The target was purine nucleoside phosphorylase from Burkholderiaceae. Its binding site consisted mostly of loops, on which basic side chains and exposed backbone lay among small hydrophobic patches.

The target sequence was: MTLPDLTMNDVLRPEWRVSPRVHAFVTTRNGGVSLPPFGTWRDGVDGPGGLNLGKKSGDDLALVEENRARVLRLTGLDEAAWLSQVHGATVVSADDALAAAKRGELPVQADASVTDRAGTLCVVMIADCMPVLLCDPQGRAVGAAHAGWRGLAAAVVENTAQRVASLAGTDMSALHAYLGPCIGRDAFEVGPDVRDAFMKGVGGAQRDEVASAFDDHPVNAGKYLADLPSLARLRLAQLGVTQVTGGDHCTVTQRERFYSYRRDRETGRMAAMIWLADDIGAL

The starting design, an 89-residue minibinder, was: MKELYDLSDIYDMIEWIYSEDDLEFFLKKVEREFKRYMKRNGKDNKEGEEFLKIMKKTARALLKSTSDKNILHDVIRDYLIILVEIMNR

Computed backbone of the complex, before any changes:
């Protein structure tokens, strides 16, 4: 029995109403060639066919490279510039990151990338951290941000939105955002340090809204359960970005669809991707 | 041409380190990738080996001594960035 090819039915696509030039998806654990523990999970049983994209995950590198090739073929693009994500707030040009990769340089250290050029892929790697995809709905610029709690608190999403809006020549309020799969509220245990980071400098009515994204942990005194999608929506709302979709998938609880480091430790990686197409005739 | 030492896929794991078990799993994965790199490139790097030993010792001590895991995570991240610089000299 041969493993099926990766298709668009194996990925999550934003349900947004934007220019057909804007292409985006988030991979799942399915549609690849990796073996357990980097494989699939179905009806309580692990199996072959995992779409692991992490070269340092501990998986067989040849299988990871085949998975990356499968994903790239699905985009129709020749190459992706993977970032060295450090949970910061730095945004780079995806075009510059790709040029550096083509010169054989180390991945650019950043947690987000943006472009206004057709054929350049913005990509972020995830396992539990939230990917945020941003676009100008007229298809003039796009970006992808890796928003773990540290990067989110440090304004990686706001920084990415500012860069996309600047490239598109529009206000940030005109942008569309997609919140991809991440660790959900029911699973994201954090300490008070995380809550304090989001409460810093927040006053008035916003203080109650930010606090509502943290529940007291029902068992572990002094801990909270954090809602990353809600925190991102609040920050996007402050920029006037109201066209926000997604934020409805938990990587921990949806084991058949997603890898999760918090759940499994020995597990794979997924990617969120966004790019601009030339036109219908571009190959 | 020399393969560059690259840990970019590993930094995501730092944010999830809270317990001794978390830290020990992470450190084993870092050491495994370090040894695989040295084996693939046919090269010992004593400075890198000593630096990795110091990083592991420091991380274990910080896990026990600090309630603010941000300190632990920042130190680990900074050490790994420096390790990458050492290994690519």
């Amino acid at each position: 029995m041969t493993l099926p090819d990766l298709t668009m039915n194996d990925v999550l696509r934003p349900e947004w109403r934007v220019s057909p030039r804007v292409h985006a998806f988030v991979t799942t654990r399915n549609g690849g060639v990796s073996l357990p523990p980097f494989g699939t999970w179905r009806d309580g049983v692990d199996g072959p066919g995992g779409l692991n994209l992490g070269k340092k995950s501990g998986d067989d590198l040849a299988l990871v490279e085949e998975n990356r090739a499968r994903v790239l073929r699905l985009t129709g693009l020749d190459e992706a510039a993977w970032l060295s994500q450090v949970h910061g707030a730095t945004v780079v040009s995806a075009d510059d990151a790709l040029a550096a990769a083509k010169r054989g340089e180390l991945p650019v250290q950043a947690d987000a990338s943006v472009t206004d050029r057709a054929g350049t892929l913005c990509v972020v790697m995830i396992a539990d951290c939230m990917p945020v995809l941003l676009c100008d709905p007229q298809g003039r610029a796009v970006g992808a941000a890796h928003a773990g709690w540290r990067g989110l608190a440090a304004a990686v999403v706001e920084n990415t939105a500012q860069r996309v809006a600047s490239l598109a020549g529009t206000d940030m309020s005109a942008l569309h955002a997609y919140l991809g799969p991440c660790i959900g509220r029911d699973a994201f245990e954090v300490g008070p340090d995380v809550r304090d980071a989001f409460m810093k400098g927040v006053g008035g009515a916003q203080r109650d809204e930010v606090a509502s994204a943290f529940d007291d942990h029902p068992v572990n005194a002094g801990k909270y359960l954090a809602d990353l999608p809600s925190l991102a929506r609040l920050r996007l709302a402050q920029l006037g970005v109201t066209q926000v979709t997604g934020g409805d998938h938990c990587t921990v609880t949806q084991r058949e669809r997603f890898y999760s480091y918090r759940r499994d430790r020995e597990t794979g990686r997924m990617a969120a991707m966004i790019w601009l197409a030339d036109d219908i005739g571009a190959l | 041409m020399k393969e560059l030492y690259d840990l970019s896929d590993i930094y995501d794991m730092i944010e999830w380190i809270y317990s001794e078990d978390d830290l020990e799993f992470f450190l084993k994965k870092v050491e495994r990738e370090f040894k695989r790199y040295m084996k693939r490139n046919g090269k010992d790097n004593k400075e890198g080996e000593e630096f990795l030993k110091i990083m592991k010792k420091t991380a274990r001590a910080l896990l026990k001594s600090t309630s603010d895991k941000n300190i632990l995570h920042d130190v680990i991240r900074d050490y790994l960035i420096i390790l990458v610089e050492i290994m690519n000299r």

The binder met the target through its N-terminal loop and helices 1, 2 and 4. All structures and binding effects described here were computed, and experiments would be needed to confirm them.

The first mutant, D9E/W16Y, improved predicted affinity. In the binder's N-terminal loop, E9 kept the salt bridge to target R68 and the hydrogen bonds to the backbone of K55 and K56, while its longer side chain also reached M125. On helix 1, Y16 gave up much of the tryptophan's packing but stayed against target Y261 and formed a hydrogen bond to the backbone of A127. Either mutation could have been responsible, and both were carried forward in the current lead.

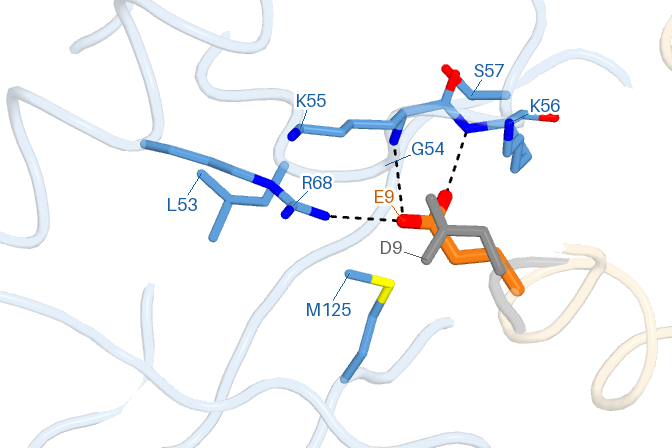
D9E is shown with the old side chain in gray, the new one in orange and target residues, including K55, K56, R68 and M125, in blue. Here and below, any dashes link polar atoms that lie close in one sampled model; a bond that most other predictions lack is treated as absent in the text.

Swapping in L4H/D22I left a much weaker predicted binder. Loop residue H4 touched target L106 but no longer E105, and on helix 2, I22 merely rested against target R265, with which the aspartate had formed a salt bridge. Both losses were plausible causes, and the pair was discarded.

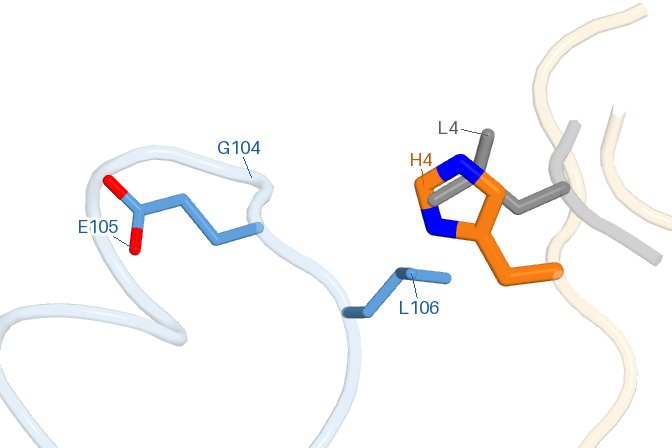
L4H is shown beside target G104, E105 and L106.

When E15G was applied, predicted binding fell sharply. On helix 1, E15 had hydrogen-bonded to target H87 and lain against H87 and W149, whereas glycine made no lasting contact. Its flexibility may also have destabilized the helix.

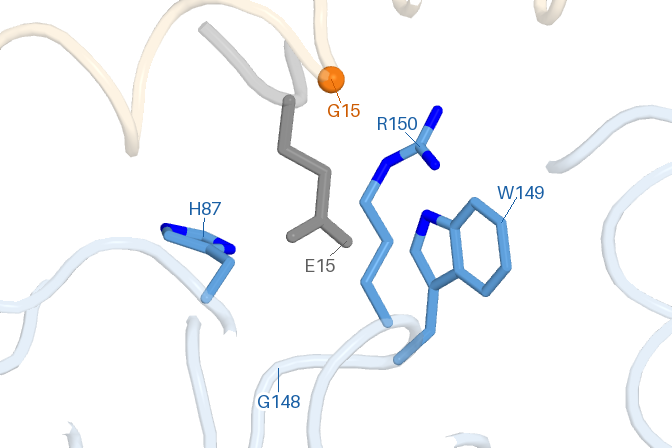
E15G is shown with target H87, W149 and R150.

With M13I/E15T in place, the binder was predicted to bind more loosely. On helix 1, I13 preserved the contact with target Y261, while T15 touched target H87 and R150 without the glutamate's hydrogen bond. That loss echoed E15G, although two β-branched residues could also have strained the helix.

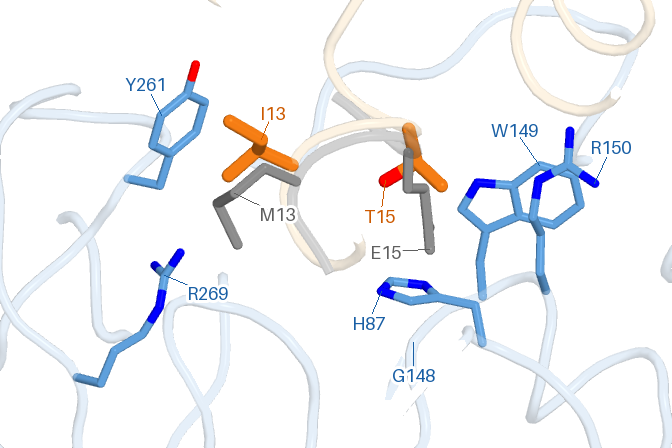
M13I and E15T are shown with target H87, W149, R150, Y261 and R269.

Y11F made the binder stick far less tightly in the model. This helix 1 residue lay against target V86 with or without its hydroxyl, so its own contacts did not explain the result. Nearby, binder D6 and S8 lost their hold on the target's L106–P107 patch, suggesting a shift of the loop.

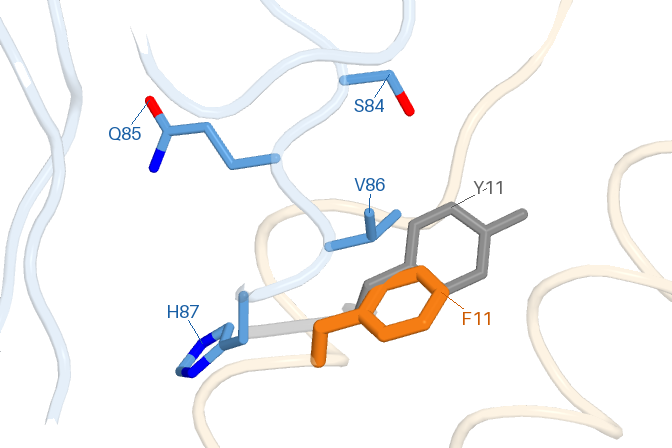
Y11F is shown against target S84 to H87.

D6W/R32H greatly worsened predicted affinity. In the current lead, loop residue D6 rested on target L106 and P107, and R32 on helix 2 formed a salt bridge with target E266. The mutant could not be placed reliably on the target, so its contacts were unknown and neither mutation could be singled out.

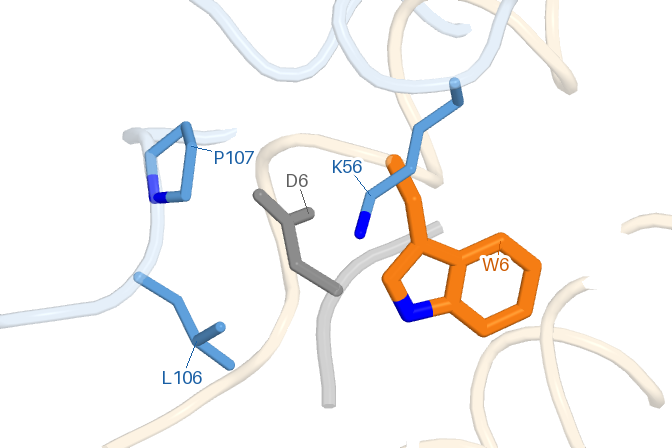
D6W, laid onto the earlier design's pose, is shown with target K56, L106 and P107.

Introducing S8N/Y18L gave a weaker predicted binder. Loop residue N8 gained hydrogen bonds to the backbone of target L83 and Q85 but lost P107. In the loop after helix 1, L18 gave up the tyrosine's glancing contact with target W149, D193 and V194. Binder Y16 also lost its bond to target A127, and the new bonds apparently did not compensate.

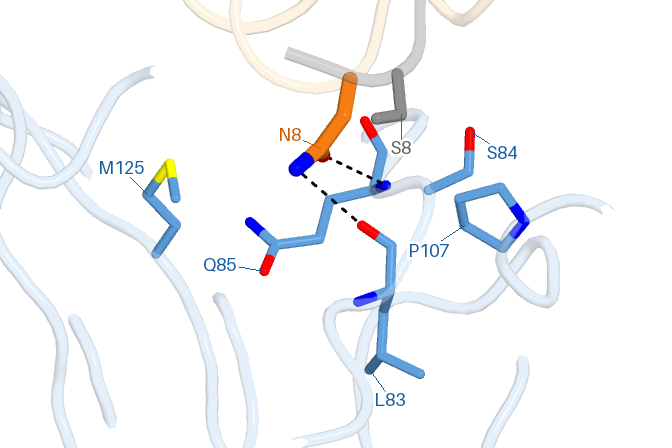
S8N is shown with target L83, S84, Q85 and P107.

With Y11H, computed binding dropped steeply. Histidine still touched target V86, while the binder's N-terminal loop lost packing against target E105, L106 and P107. Since neither phenylalanine nor histidine could stand in, the position seemed to need tyrosine's combination of length and polarity, though the contacts did not show why.

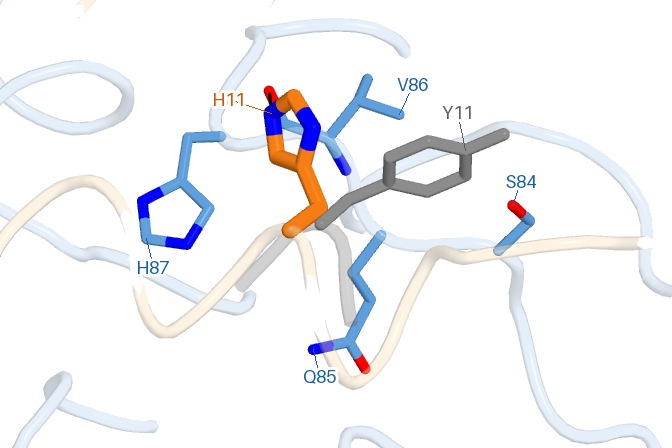
Y11H is shown against target S84 to H87.

The Y16A/R32I mutant was predicted to bind far more loosely. A16 still touched target Y261 but had no hydroxyl to offer the A127 backbone, and I32 lost the salt bridge to target E266. Each helix thus gave up a polar interaction, and their separate costs were unresolved.

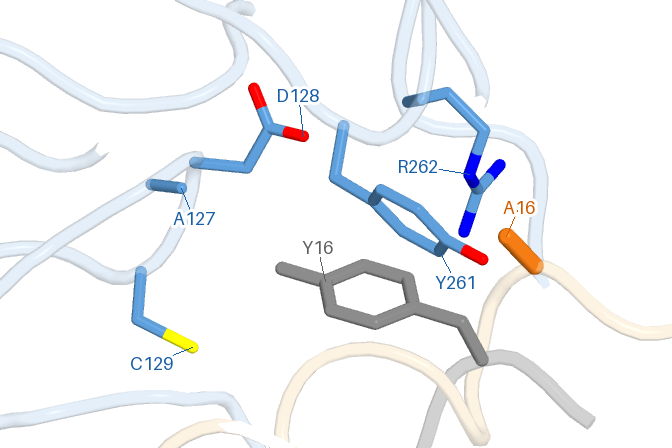
Y16A is shown with target A127, D128, Y261 and R262.

R32I alone made the modelled binder hold much less tightly. The short, uncharged isoleucine could not pair with target E266 and found no other stable partner. Replacing this arginine was therefore enough for a large penalty, which left the cost of Y16A uncertain.

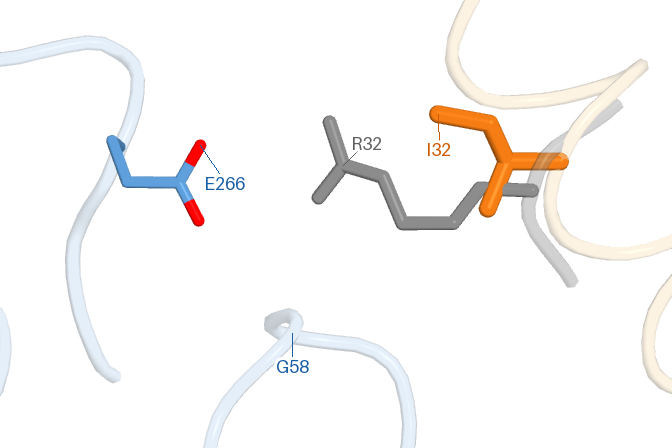
R32I is shown with target G58 and E266.

N70H lowered predicted affinity. On helix 4, histidine kept the hydrogen bond to target R150 and added packing against W149 and D193. However, binder D6, S8 and I10 lost contacts elsewhere, so the larger ring may have been accommodated at their expense.

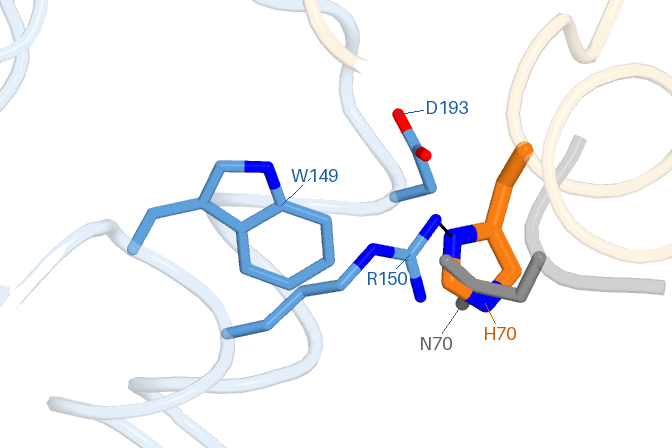
N70H is shown with target W149, R150 and D193.

Substituting D6Y produced a far weaker predicted binder. The tyrosine lay against target K56 instead of L106 and P107, and binder E9 lost its salt bridge to target R68. A small acidic residue probably suited this loop, beside a target lysine, better than a bulky ring, a reading consistent with D6W/R32H.

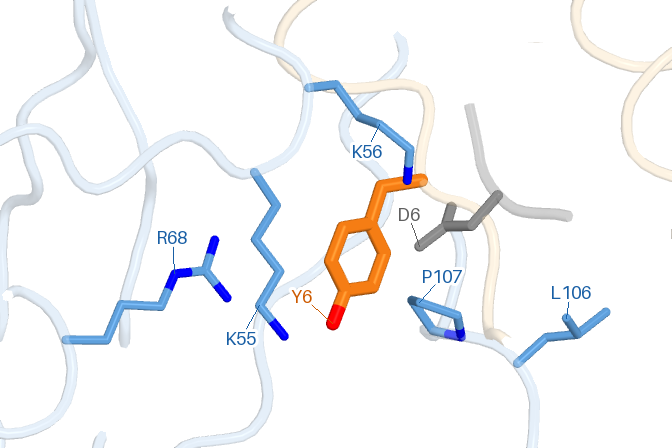
D6Y is shown with target K56, R68, L106 and P107.

When L4H/R36A was applied, predicted binding went down. H4 again lost target E105, and A36 on helix 2 gave up a marginal contact with target G58 and D59. The salt bridge from binder E9 to target R68 also disappeared. The penalty was smaller than for L4H/D22I, which suggested that D22I had contributed there.

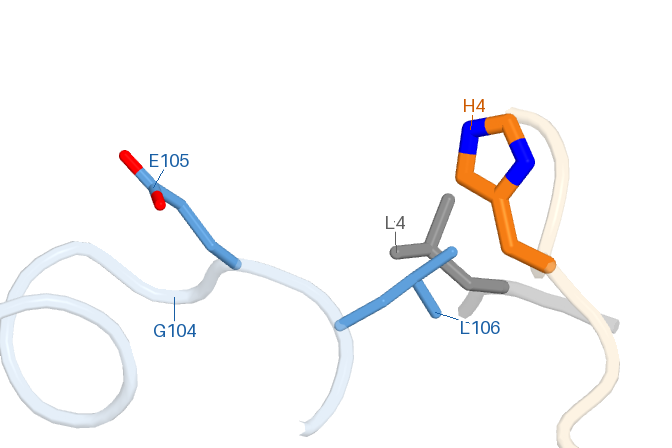
L4H is shown near target G104, E105 and L106.

Carrying L4A, the binder was expected to bind much more loosely. Alanine retained target L106 but not E105, and binder D6, S8 and I10 also lost packing. Leucine's larger nonpolar side chain probably helped seat the loop in a way that neither alanine nor histidine reproduced.

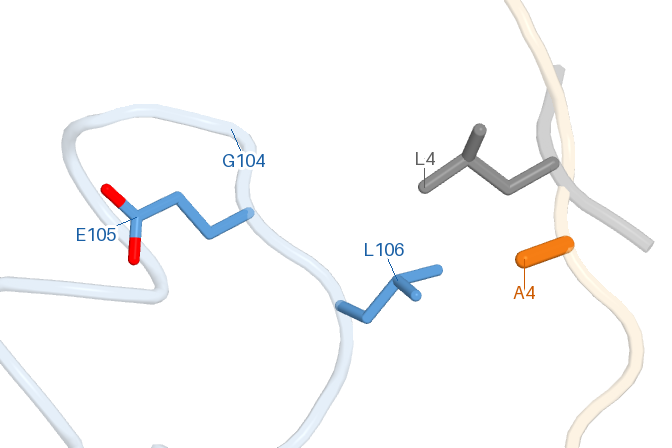
L4A is shown beside target G104, E105 and L106.

H73D/N88L made the binder stick less tightly in the prediction. On helix 4, D73 replaced a hydrogen bond to target R150 with a salt bridge, while L88 lost a faint contact with target L106. Binder L4 also came away from target E105 and L106, which may have outweighed the new charge pair, but neither mutation was tested alone.

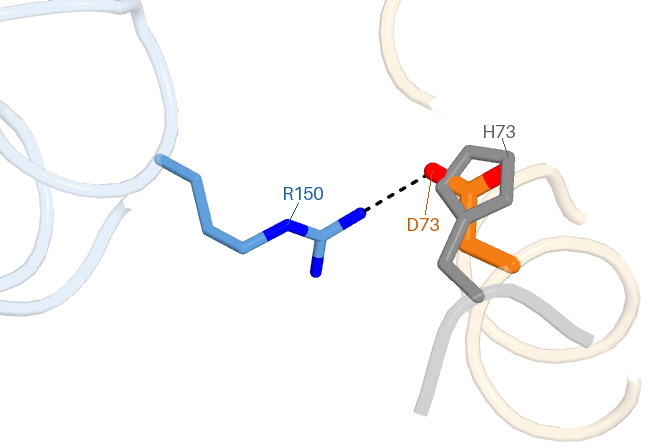
H73D is shown with target R150.

R36Q reduced predicted affinity. The arginine had only grazed target G58 and D59, and glutamine made no persistent contact. Losing a positive charge near the acidic D59 would fit both this result and L4H/R36A. Binder D6 also lost target L106, but that change had accompanied many unrelated mutations and said little about this one.

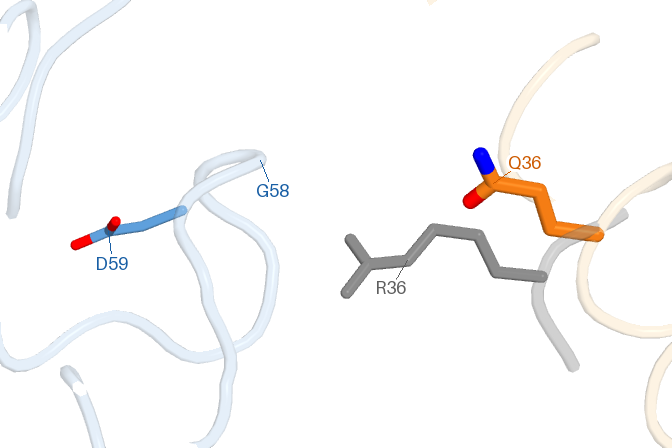
R36Q is shown with target G58 and D59.

Swapping in K29N yielded a stronger predicted binder, which became the current lead. On helix 2, K29 had hydrogen-bonded to the backbone of target S57, whereas N29 had no stable target contact, so the benefit was probably indirect. Binder D6 gained a salt bridge to target K56, binder R32 bonded to the K56 backbone, and binder F25 packed against target E266. On helix 4, H73 lost its bond to target R150, but R77 was no longer close to that like charge. Removing a lysine near the target's basic loop may have let its neighbours settle more favorably.

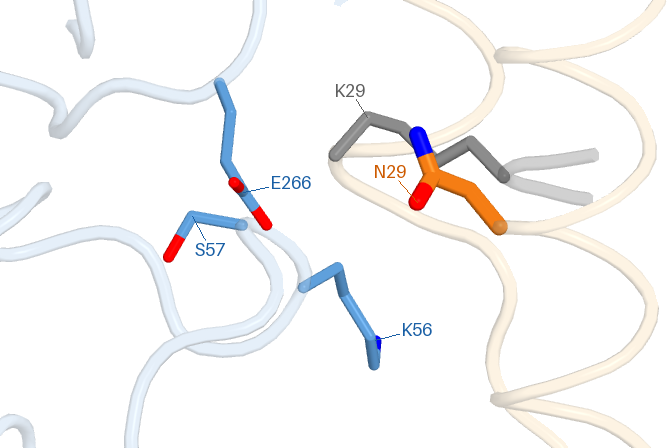
K29N is shown with target K56, S57 and E266.

The best design overall was D9E/W16Y/K29N, which had a confidently modelled interface and was predicted to bind far better than the starting design.

Its sequence was: MKELYDLSEIYDMIEYIYSEDDLEFFLKNVEREFKRYMKRNGKDNKEGEEFLKIMKKTARALLKSTSDKNILHDVIRDYLIILVEIMNR

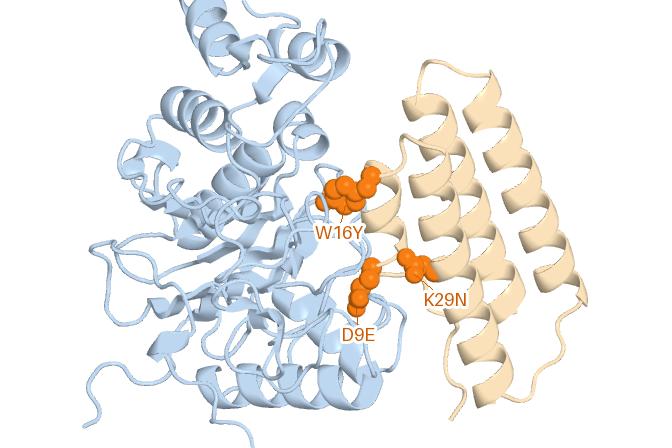
The whole final complex is shown with the target in pale blue, the binder in pale orange and the D9E, W16Y and K29N side chains as orange spheres.

Taken together, the predictions favored a closely seated N-terminal loop, with leucine at binder position 4 against target E105 and L106, aspartate at 6 beside target K56, and glutamate at 9 reaching target R68 and M125. On helix 1 they favored tyrosine at 11 against target V86, glutamate at 15 by target H87 and R150, and tyrosine at 16 bonded to the target's A127 backbone. On helix 2 they favored asparagine over lysine at 29, and arginines at 32 and 36, which in the final model bonded to the backbone of target K56 and D59, respectively. Support for binder E9 and Y16, as for retaining S8 and the D22 salt bridge to target R265, came only from paired mutations. The predictions disfavored bulky rings at 6, histidine at 70, shortening the side chains at 4, 11 or 15, and removing the charge at 32 or 36. A new local contact was no assurance of better predicted binding when the N-terminal loop lost its packing.